Student: The target is the bacterial preprotein translocase subunit SecB: MKIQLKGWRVKDLVLTSKQENSFSESNDNKFQLSFGHALDPDNPQEFIIGFKIELNEAMFSIALEMAFVFETDSKIDENFKDSSFLKINAPAIAFPYIRAYISNLTLQSGYDSIILPSINFVSLNEKNK

The starting minibinder is: GRKKRRRVLTIKLPADATQEEIQEAFDQAAATVQEGYEEMKGENLWATFLYVDGTLTAILEEV

Here is the predicted structure of the unmutated complex.
């Protein structure tokens, strides 16, 4: 079975500037990434990986939700729900787009560009060790 | 309802951790989430990576 990224969209975005006088010494830096999948019975060769990102920096915060639509070359079955395509490969394909989005958003918003840490979804388990 | 299953891994990093050490922590957290997927085998599993104050928390939970 093969998967292919079809597209993505931002489902929700909130960027909030922080008051400079109140937060110049804030140390509450936070990065949170959550993701999961959605299957649509009416579209048995498509699935969605959803991401929620929260970033809290000294001068701003971001709450972002993105959805990535993938296509499969055969119908999704019960075995697919536990497969590495859904749990590893698709998130790994999507994450670089999120990194780029955040980097561009922060830079274009007048802040220092933020580059998210890499997440290695293709870890030792994919090597069947 | 049924009990919602949850797996949590916490990794504390020193204040002087290098970018390579931070990346290794994320790699370990990702491997733990993958092991959790194989054990829990659920339809509505969500993974969360939280990095705050030098502490990385990885959570795999039923939603």
């Amino acid at each position: 079975m093969k998967i292919q990224l079809k597209g993505w969209r931002v489902k929700d975005l909130v960027l909030t500037s922080k008051q400079e006088n109140s937060f110049s010494e804030s140390n509450d830096n936070k990065f949170q990434l959550s993701f999961g999948h959605a299957l649509d019975p009416d579209n048995p060769q498509e699935f969605i990986i959803g991401f929620k990102i929260e970033l809290n920096e000294a001068m701003f915060s971001i709450a972002l939700e993105m959805a990535f639509v993938f296509e499969t070359d055969s119908k999704i079955d019960e075995n697919f729900k536990d497969s590495s395509f859904l749990k590893i490969n698709a998130p790994a394909i999507a994450f670089p787009y999120i990194r780029a989005y955040i980097s561009n958003l922060t830079l274009q918003s007048g802040y220092d560009s933020i580059i998210l840490p890499s997440i290695n979804f293709v870890s030792l388990n994919e090597k069947n060790k | 309802g049924r009990k919602k299953r949850r797996r949590v891994l916490t990794i504390k990093l020193p204040a002087d951790a290098t970018q390579e050490e931070i990346q290794e922590a994320f790699d370990q957290a990702a491997a733990t989430v993958q092991e959790g997927y194989e054990e829990m085998k659920g339809e509505n599993l969500w993974a969360t990576f939280l990095y705050v104050d030098g502490t990385l928390t990885a959570i795999l939970e039923e939603v």

How does it sit?

Tutor: The binder's second strand pairs with a target strand through backbone hydrogen bonds to Phe31, Leu33 and Phe35. Its first helix lies against the target's Lys87 and the loop around Ile119, while a binder loop reaches the target's His37 and Lys81. All structures and binding changes here are computed, not measured in a laboratory.

Student: Is the binder improved by Y51P?

Tutor: It appears not; predicted binding worsens greatly. The binder's Tyr51 rests on the target's Phe31 and pairs with its backbone, but the variant has no reliable pose. Proline lacks an amide hydrogen and probably disrupts strand pairing.

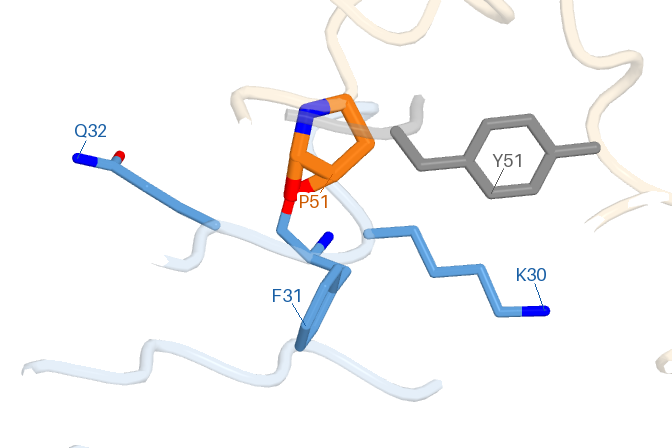
Y51P beside the target's Lys30, Phe31 and Gln32, with the old side chain gray, the new one orange and target residues blue. Dashes in these pictures mark polar contacts in a single prediction; the discussion ignores those that don't recur across predictions.

Student: What is expected of Y51W?

Tutor: Binding is likely impaired relative to the incumbent, still the starting design. The backbone bond to the target's Phe31 survives, but that ring loses its packing with both binder position 51 and the binder's Phe26. The larger indole may unsettle this aromatic cluster.

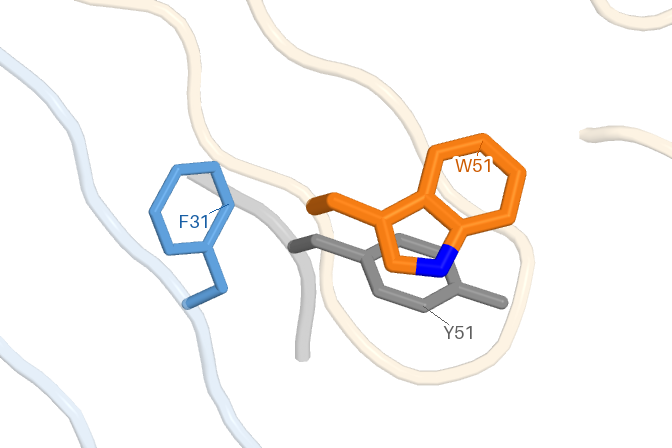
Y51W beside the target's Phe31.

Student: Is A30K likely to strengthen binding?

Tutor: No, it probably weakens it sharply. The binder's Ala30 only grazes the target's Ile119 and Asn120, and lysine yields no dependable pose. I infer there is little room on this face of the helix.

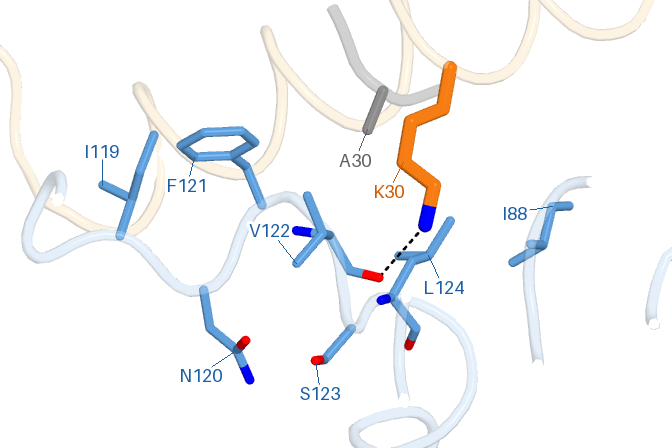
A30K near the target's Ile119, Asn120 and Phe121.

Student: Does L50M leave binding intact?

Tutor: No, it is predicted to impair binding. The binder's Leu50 lies against the target's Lys30 and Gln32; with methionine, the pose is uncertain. Leucine's branched shape may fit there better than a flexible chain.

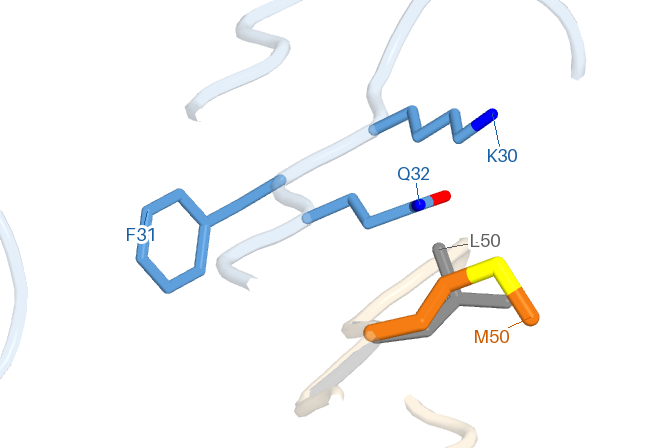
L50M beside the target's Lys30, Phe31 and Gln32.

Student: Does A47F improve the binder?

Tutor: Apparently not; predicted binding falls. The binder's Ala47 pairs with the backbone of the target's Phe35 and sits against its ring. The variant cannot be placed confidently, perhaps because a second ring crowds the first.

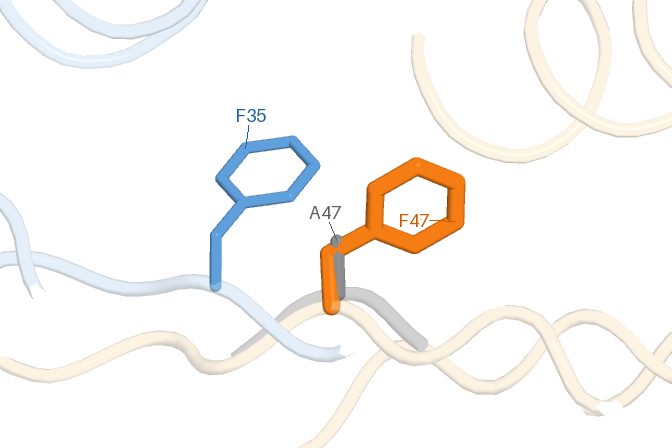
A47F beside the target's Phe35.

Student: What is the expected outcome of E43Q?

Tutor: Binding is likely improved, and this becomes the incumbent. The binder's Glu43 has a backbone bond to the target's His37 and a salt bridge to Lys81, but sits near the like-charged Glu78. Gln43 makes no lasting contact, so relief from repulsion is only a tentative explanation.

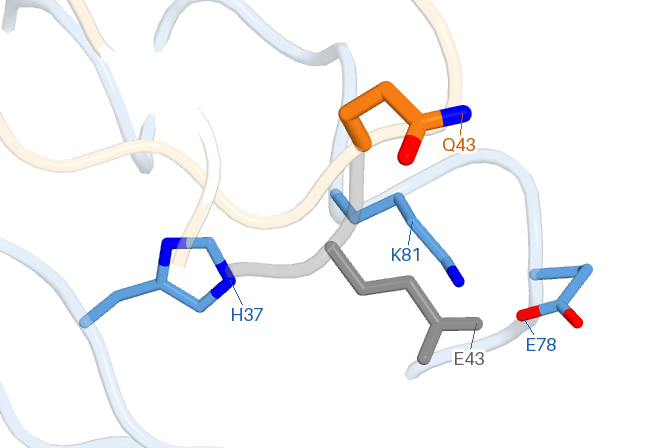
E43Q near the target's His37, Glu78 and Lys81.

Student: Is Y37F+G42A+Q43E likely to strengthen binding?

Tutor: Yes, likely by a large margin, making it the incumbent. The binder's Tyr37 packs against the target's Lys87; Phe37 adds Phe35 and Ile88, greasy neighbors that plausibly suit a ring without a hydroxyl. The backbone bond from binder position 42 moves from the target's Asp82 to Lys87, and the restored Glu43 again meets His37 and Lys81. The binder's Ala30 also settles against the target's Phe121. No single replacement can take the credit.

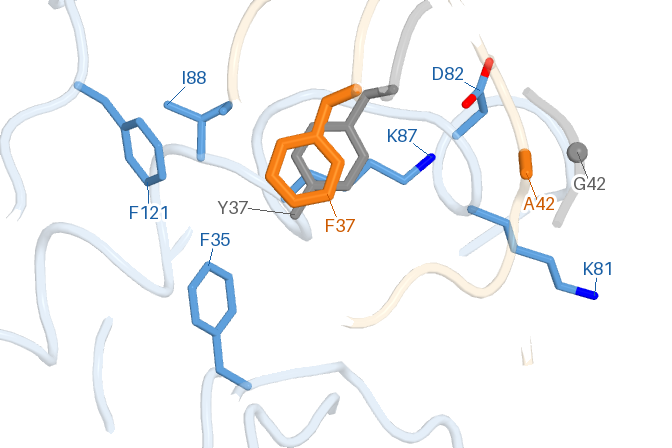
Y37F and G42A near the target's Phe35, Asp82, Lys87 and Ile88.

Student: Does A30V leave binding intact?

Tutor: No, the predicted loss is large. Valine only brushes the target's Phe121, where alanine packs. The binder's Asp27 and Gln34 also lose their hydrogen bonds to the target's Asn120 and Val122, suggesting that even modest bulk pushes the helix away.

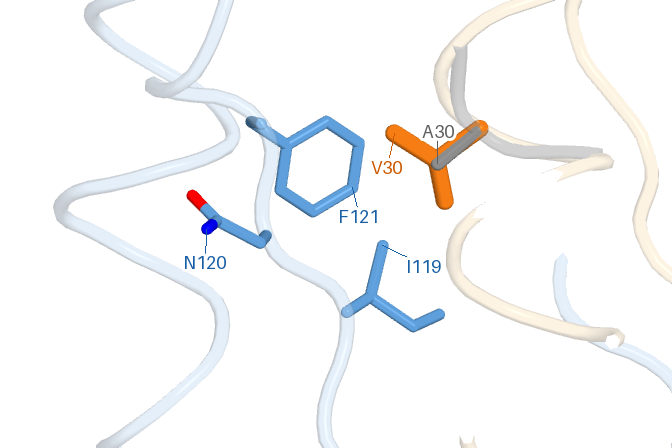
A30V near the target's Ile119, Asn120 and Phe121.

Student: Is the binder improved by Q23H+L45N?

Tutor: It appears not; modelled binding is much worse. The binder's Gln23 hydrogen-bonds to the backbone of the target's Ser118, while its Leu45 skims Phe35, Gly36 and Lys87. No trustworthy pose emerges. Histidine may miss that bond, but either replacement could be responsible.

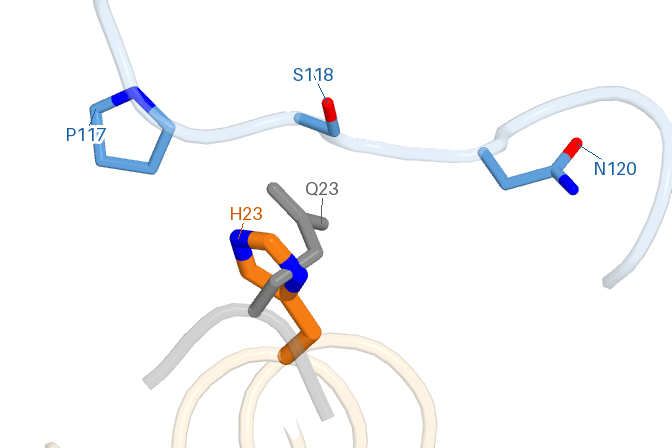
Q23H near the target's Pro117, Ser118 and Asn120.

Student: How does D27W+F37A+E43N compare with the incumbent?

Tutor: Binding is likely severely impaired, and the pose is unresolved. The replacements remove the binder's Asp27, which bonds to the target's Asn120, and its Phe37 ring, and they alter the side chain facing the target's Lys81. Lost hydrophobic packing is a plausible cause, though it is not isolated.

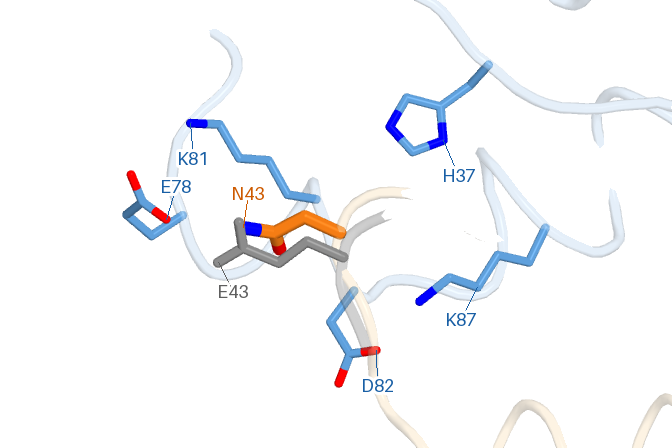
E43N near the target's His37, Glu78 and Lys81, with the variant overlaid on the earlier design's pose.

Student: Is Q34E+W46I likely to strengthen binding?

Tutor: Yes, likely, and it becomes the incumbent. The binder's Glu34 keeps glutamine's packing on the target's Ile88, Phe121 and Val122, and its bond to the Val122 backbone. It adds hydrogen bonds to the backbone and side chain of the target's Ser123; a carboxylate is a good acceptor for such groups at the start of a helix. The binder's Ile46 largely gives up tryptophan's packing on the target's Ser34, Phe35 and Gly36. The new bonds may explain the gain, but the replacements are not separated.

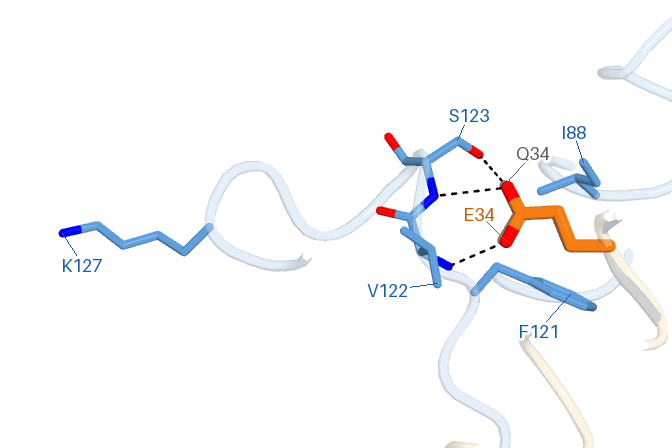
Q34E beside the target's Ile88, Phe121, Val122 and Ser123.

Student: Does A30L+E34K+A47G leave binding intact?

Tutor: No, it is predicted to suffer badly, and no convincing pose remains. Leucine adds bulk facing the target's Phe121, lysine cannot accept glutamate's hydrogen bonds from Val122 and Ser123, and glycine removes the methyl against Phe35. Any of these could contribute.

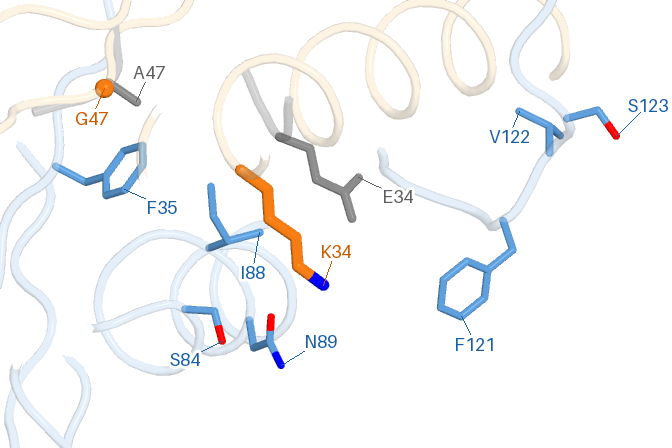
E34K and A47G near the target's Phe35, Val122 and Ser123.

Student: Is the binder improved by F26L+L45E+I46V?

Tutor: It appears not; predicted binding hardly changes, so the incumbent stays. The binder's Leu26 keeps the target's Pro117 and Ile119 but loses Phe31. Its Glu45 gains a salt bridge to the target's Lys87, and its Val46 is as peripheral as isoleucine. Gains and losses may cancel.

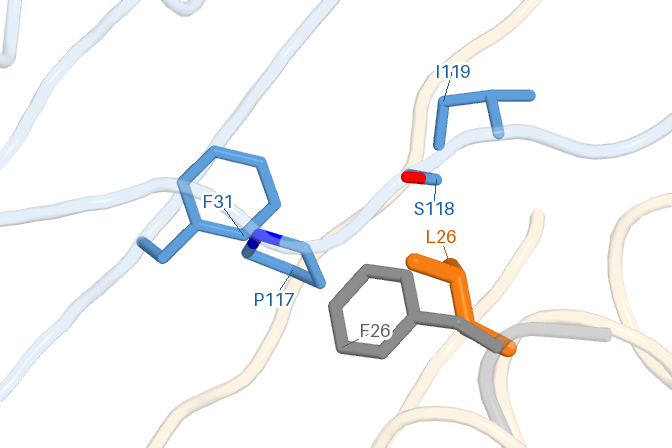
F26L near the target's Phe31, Pro117 and Ile119.

Student: What is expected of A47G alone?

Tutor: Binding is likely impaired. The backbone bond to the target's Phe35 persists, but alanine's packing goes, and new packing by the binder's Phe49 and Tyr51 apparently does not compensate. Since phenylalanine also fares worse, a methyl seems the best fit of those tried.

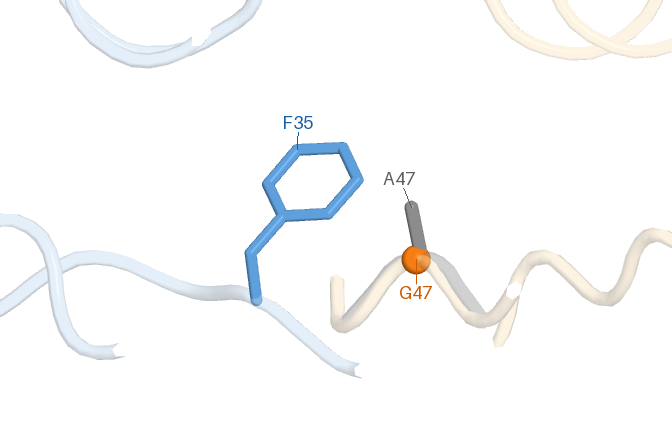
A47G beside the target's Phe35.

Student: Is L45F+A47F+Y51S likely to strengthen binding?

Tutor: No, it probably weakens it greatly. The binder's Ala47 and Tyr51 both pair with the target strand, and its Leu45 lies at the fringe; the variant has no credible pose. The new rings may crowd the target's Phe35, and A47F is unfavorable alone, but serine's share is unknown.

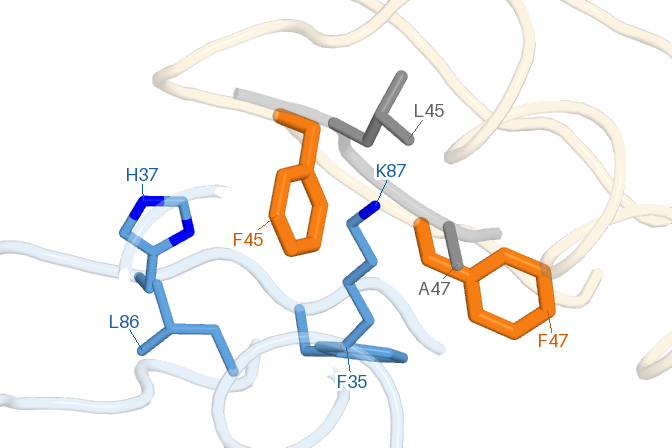
A47F and L45F near the target's Phe35, His37 and Lys87.

Student: Does A31S+E43D+L50E leave binding intact?

Tutor: No, modelled binding drops steeply. The binder's Asp43 gains a backbone bond to the target's His37, but loses the Lys81 salt bridge and approaches Asp82, another acid. Its Glu50 trades packing on the target's Lys30 for a salt bridge, while its Ser31, like alanine, scarcely meets Val122. A new salt bridge evidently guarantees nothing.

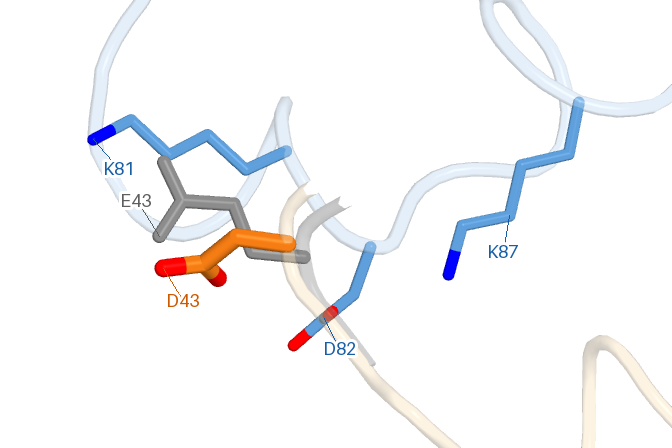
E43D near the target's Lys81, Asp82 and Lys87.

Student: Does E34V+K41R+L50Q improve the binder?

Tutor: It appears not; predicted binding weakens. The binder's Val34 keeps the target's Ile88 and Phe121 but loses the bonds to Val122 and Ser123. Its Gln50 bonds to the target's Gln32 but leaves Lys30, and its Arg41 packs more closely on Asp82. The losses probably outweigh the additions.

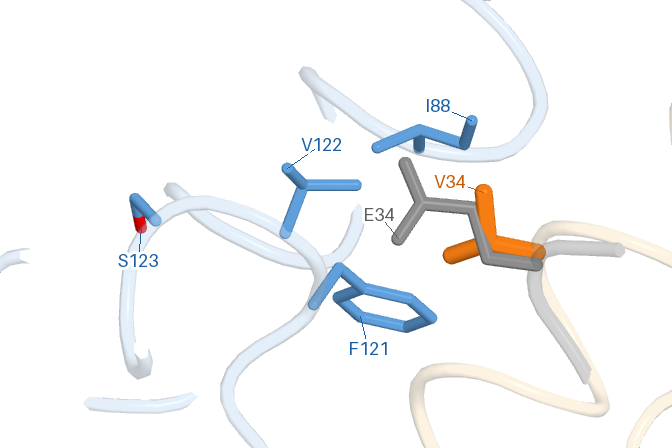
E34V beside the target's Ile88, Phe121, Val122 and Ser123.

Student: What is the expected outcome of N44W+D53V?

Tutor: Binding is likely much impaired, with no secure pose. Tryptophan displaces the binder's Asn44, which hydrogen-bonds to the target's His37, while valine removes a charge near the target's Asp28. Any relief from repulsion seems outweighed, perhaps by the lost bond or distorted binder loops.

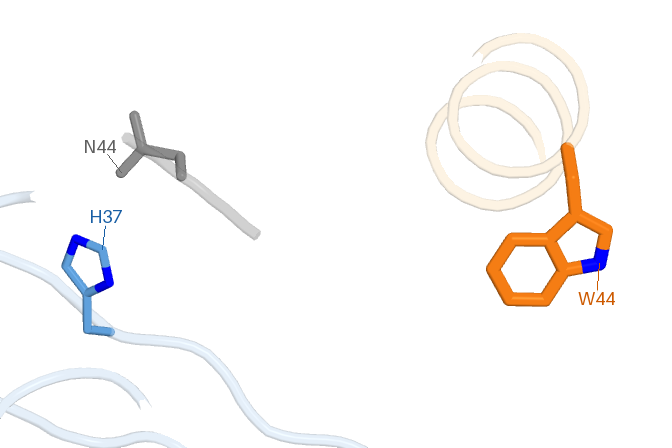
N44W near the target's His37, with the variant overlaid on the earlier design's pose.

Student: Which design is best overall?

Tutor: The one carrying Q34E+Y37F+G42A+W46I, with Glu43 restored. It has a confidently modelled interface and is predicted to bind far better than the start: GRKKRRRVLTIKLPADATQEEIQEAFDQAAATVEEGFEEMKAENLIATFLYVDGTLTAILEEV

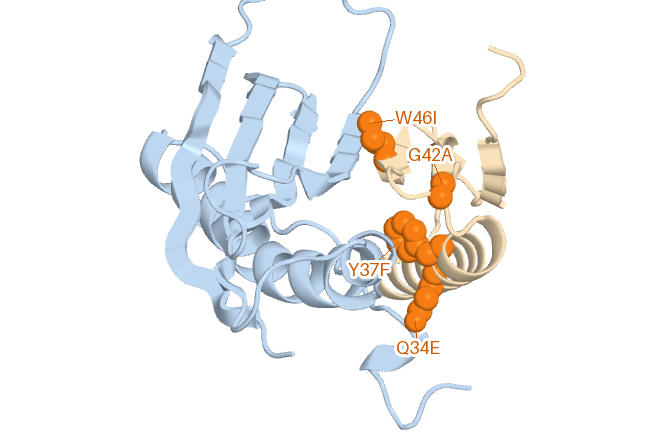
The whole final complex, with the target pale blue, the binder pale orange and side chains that differ from the start as orange spheres.

Student: What does this target want from a binder?

Tutor: The predictions favor a strand paired with the target's Phe31, Leu33 and Phe35, with alanine at binder position 47, phenylalanine at 49, leucine at 50 and tyrosine at 51. On the binder's helix, they favor a small Ala30 against the target's Phe121. With less certainty, since these changes come in groups, they favor a hydrophobic ring at 37 against the target's Phe35 and Ile88, and an acceptor such as Glu34 facing Val122 and Ser123.

The best design also keeps hydrogen bonds from its Gln23, Asp27 and Asn44 to the target's Ser118, Asn120 and His37. Binder positions 26, 45 and 46 appear more forgiving, and the preference at 43 is unsettled. The predictions argue against proline in the paired strand, extra bulk at binder positions 30, 47 or 51, glycine at 47, and variants that trade close packing at 50 for polar contacts.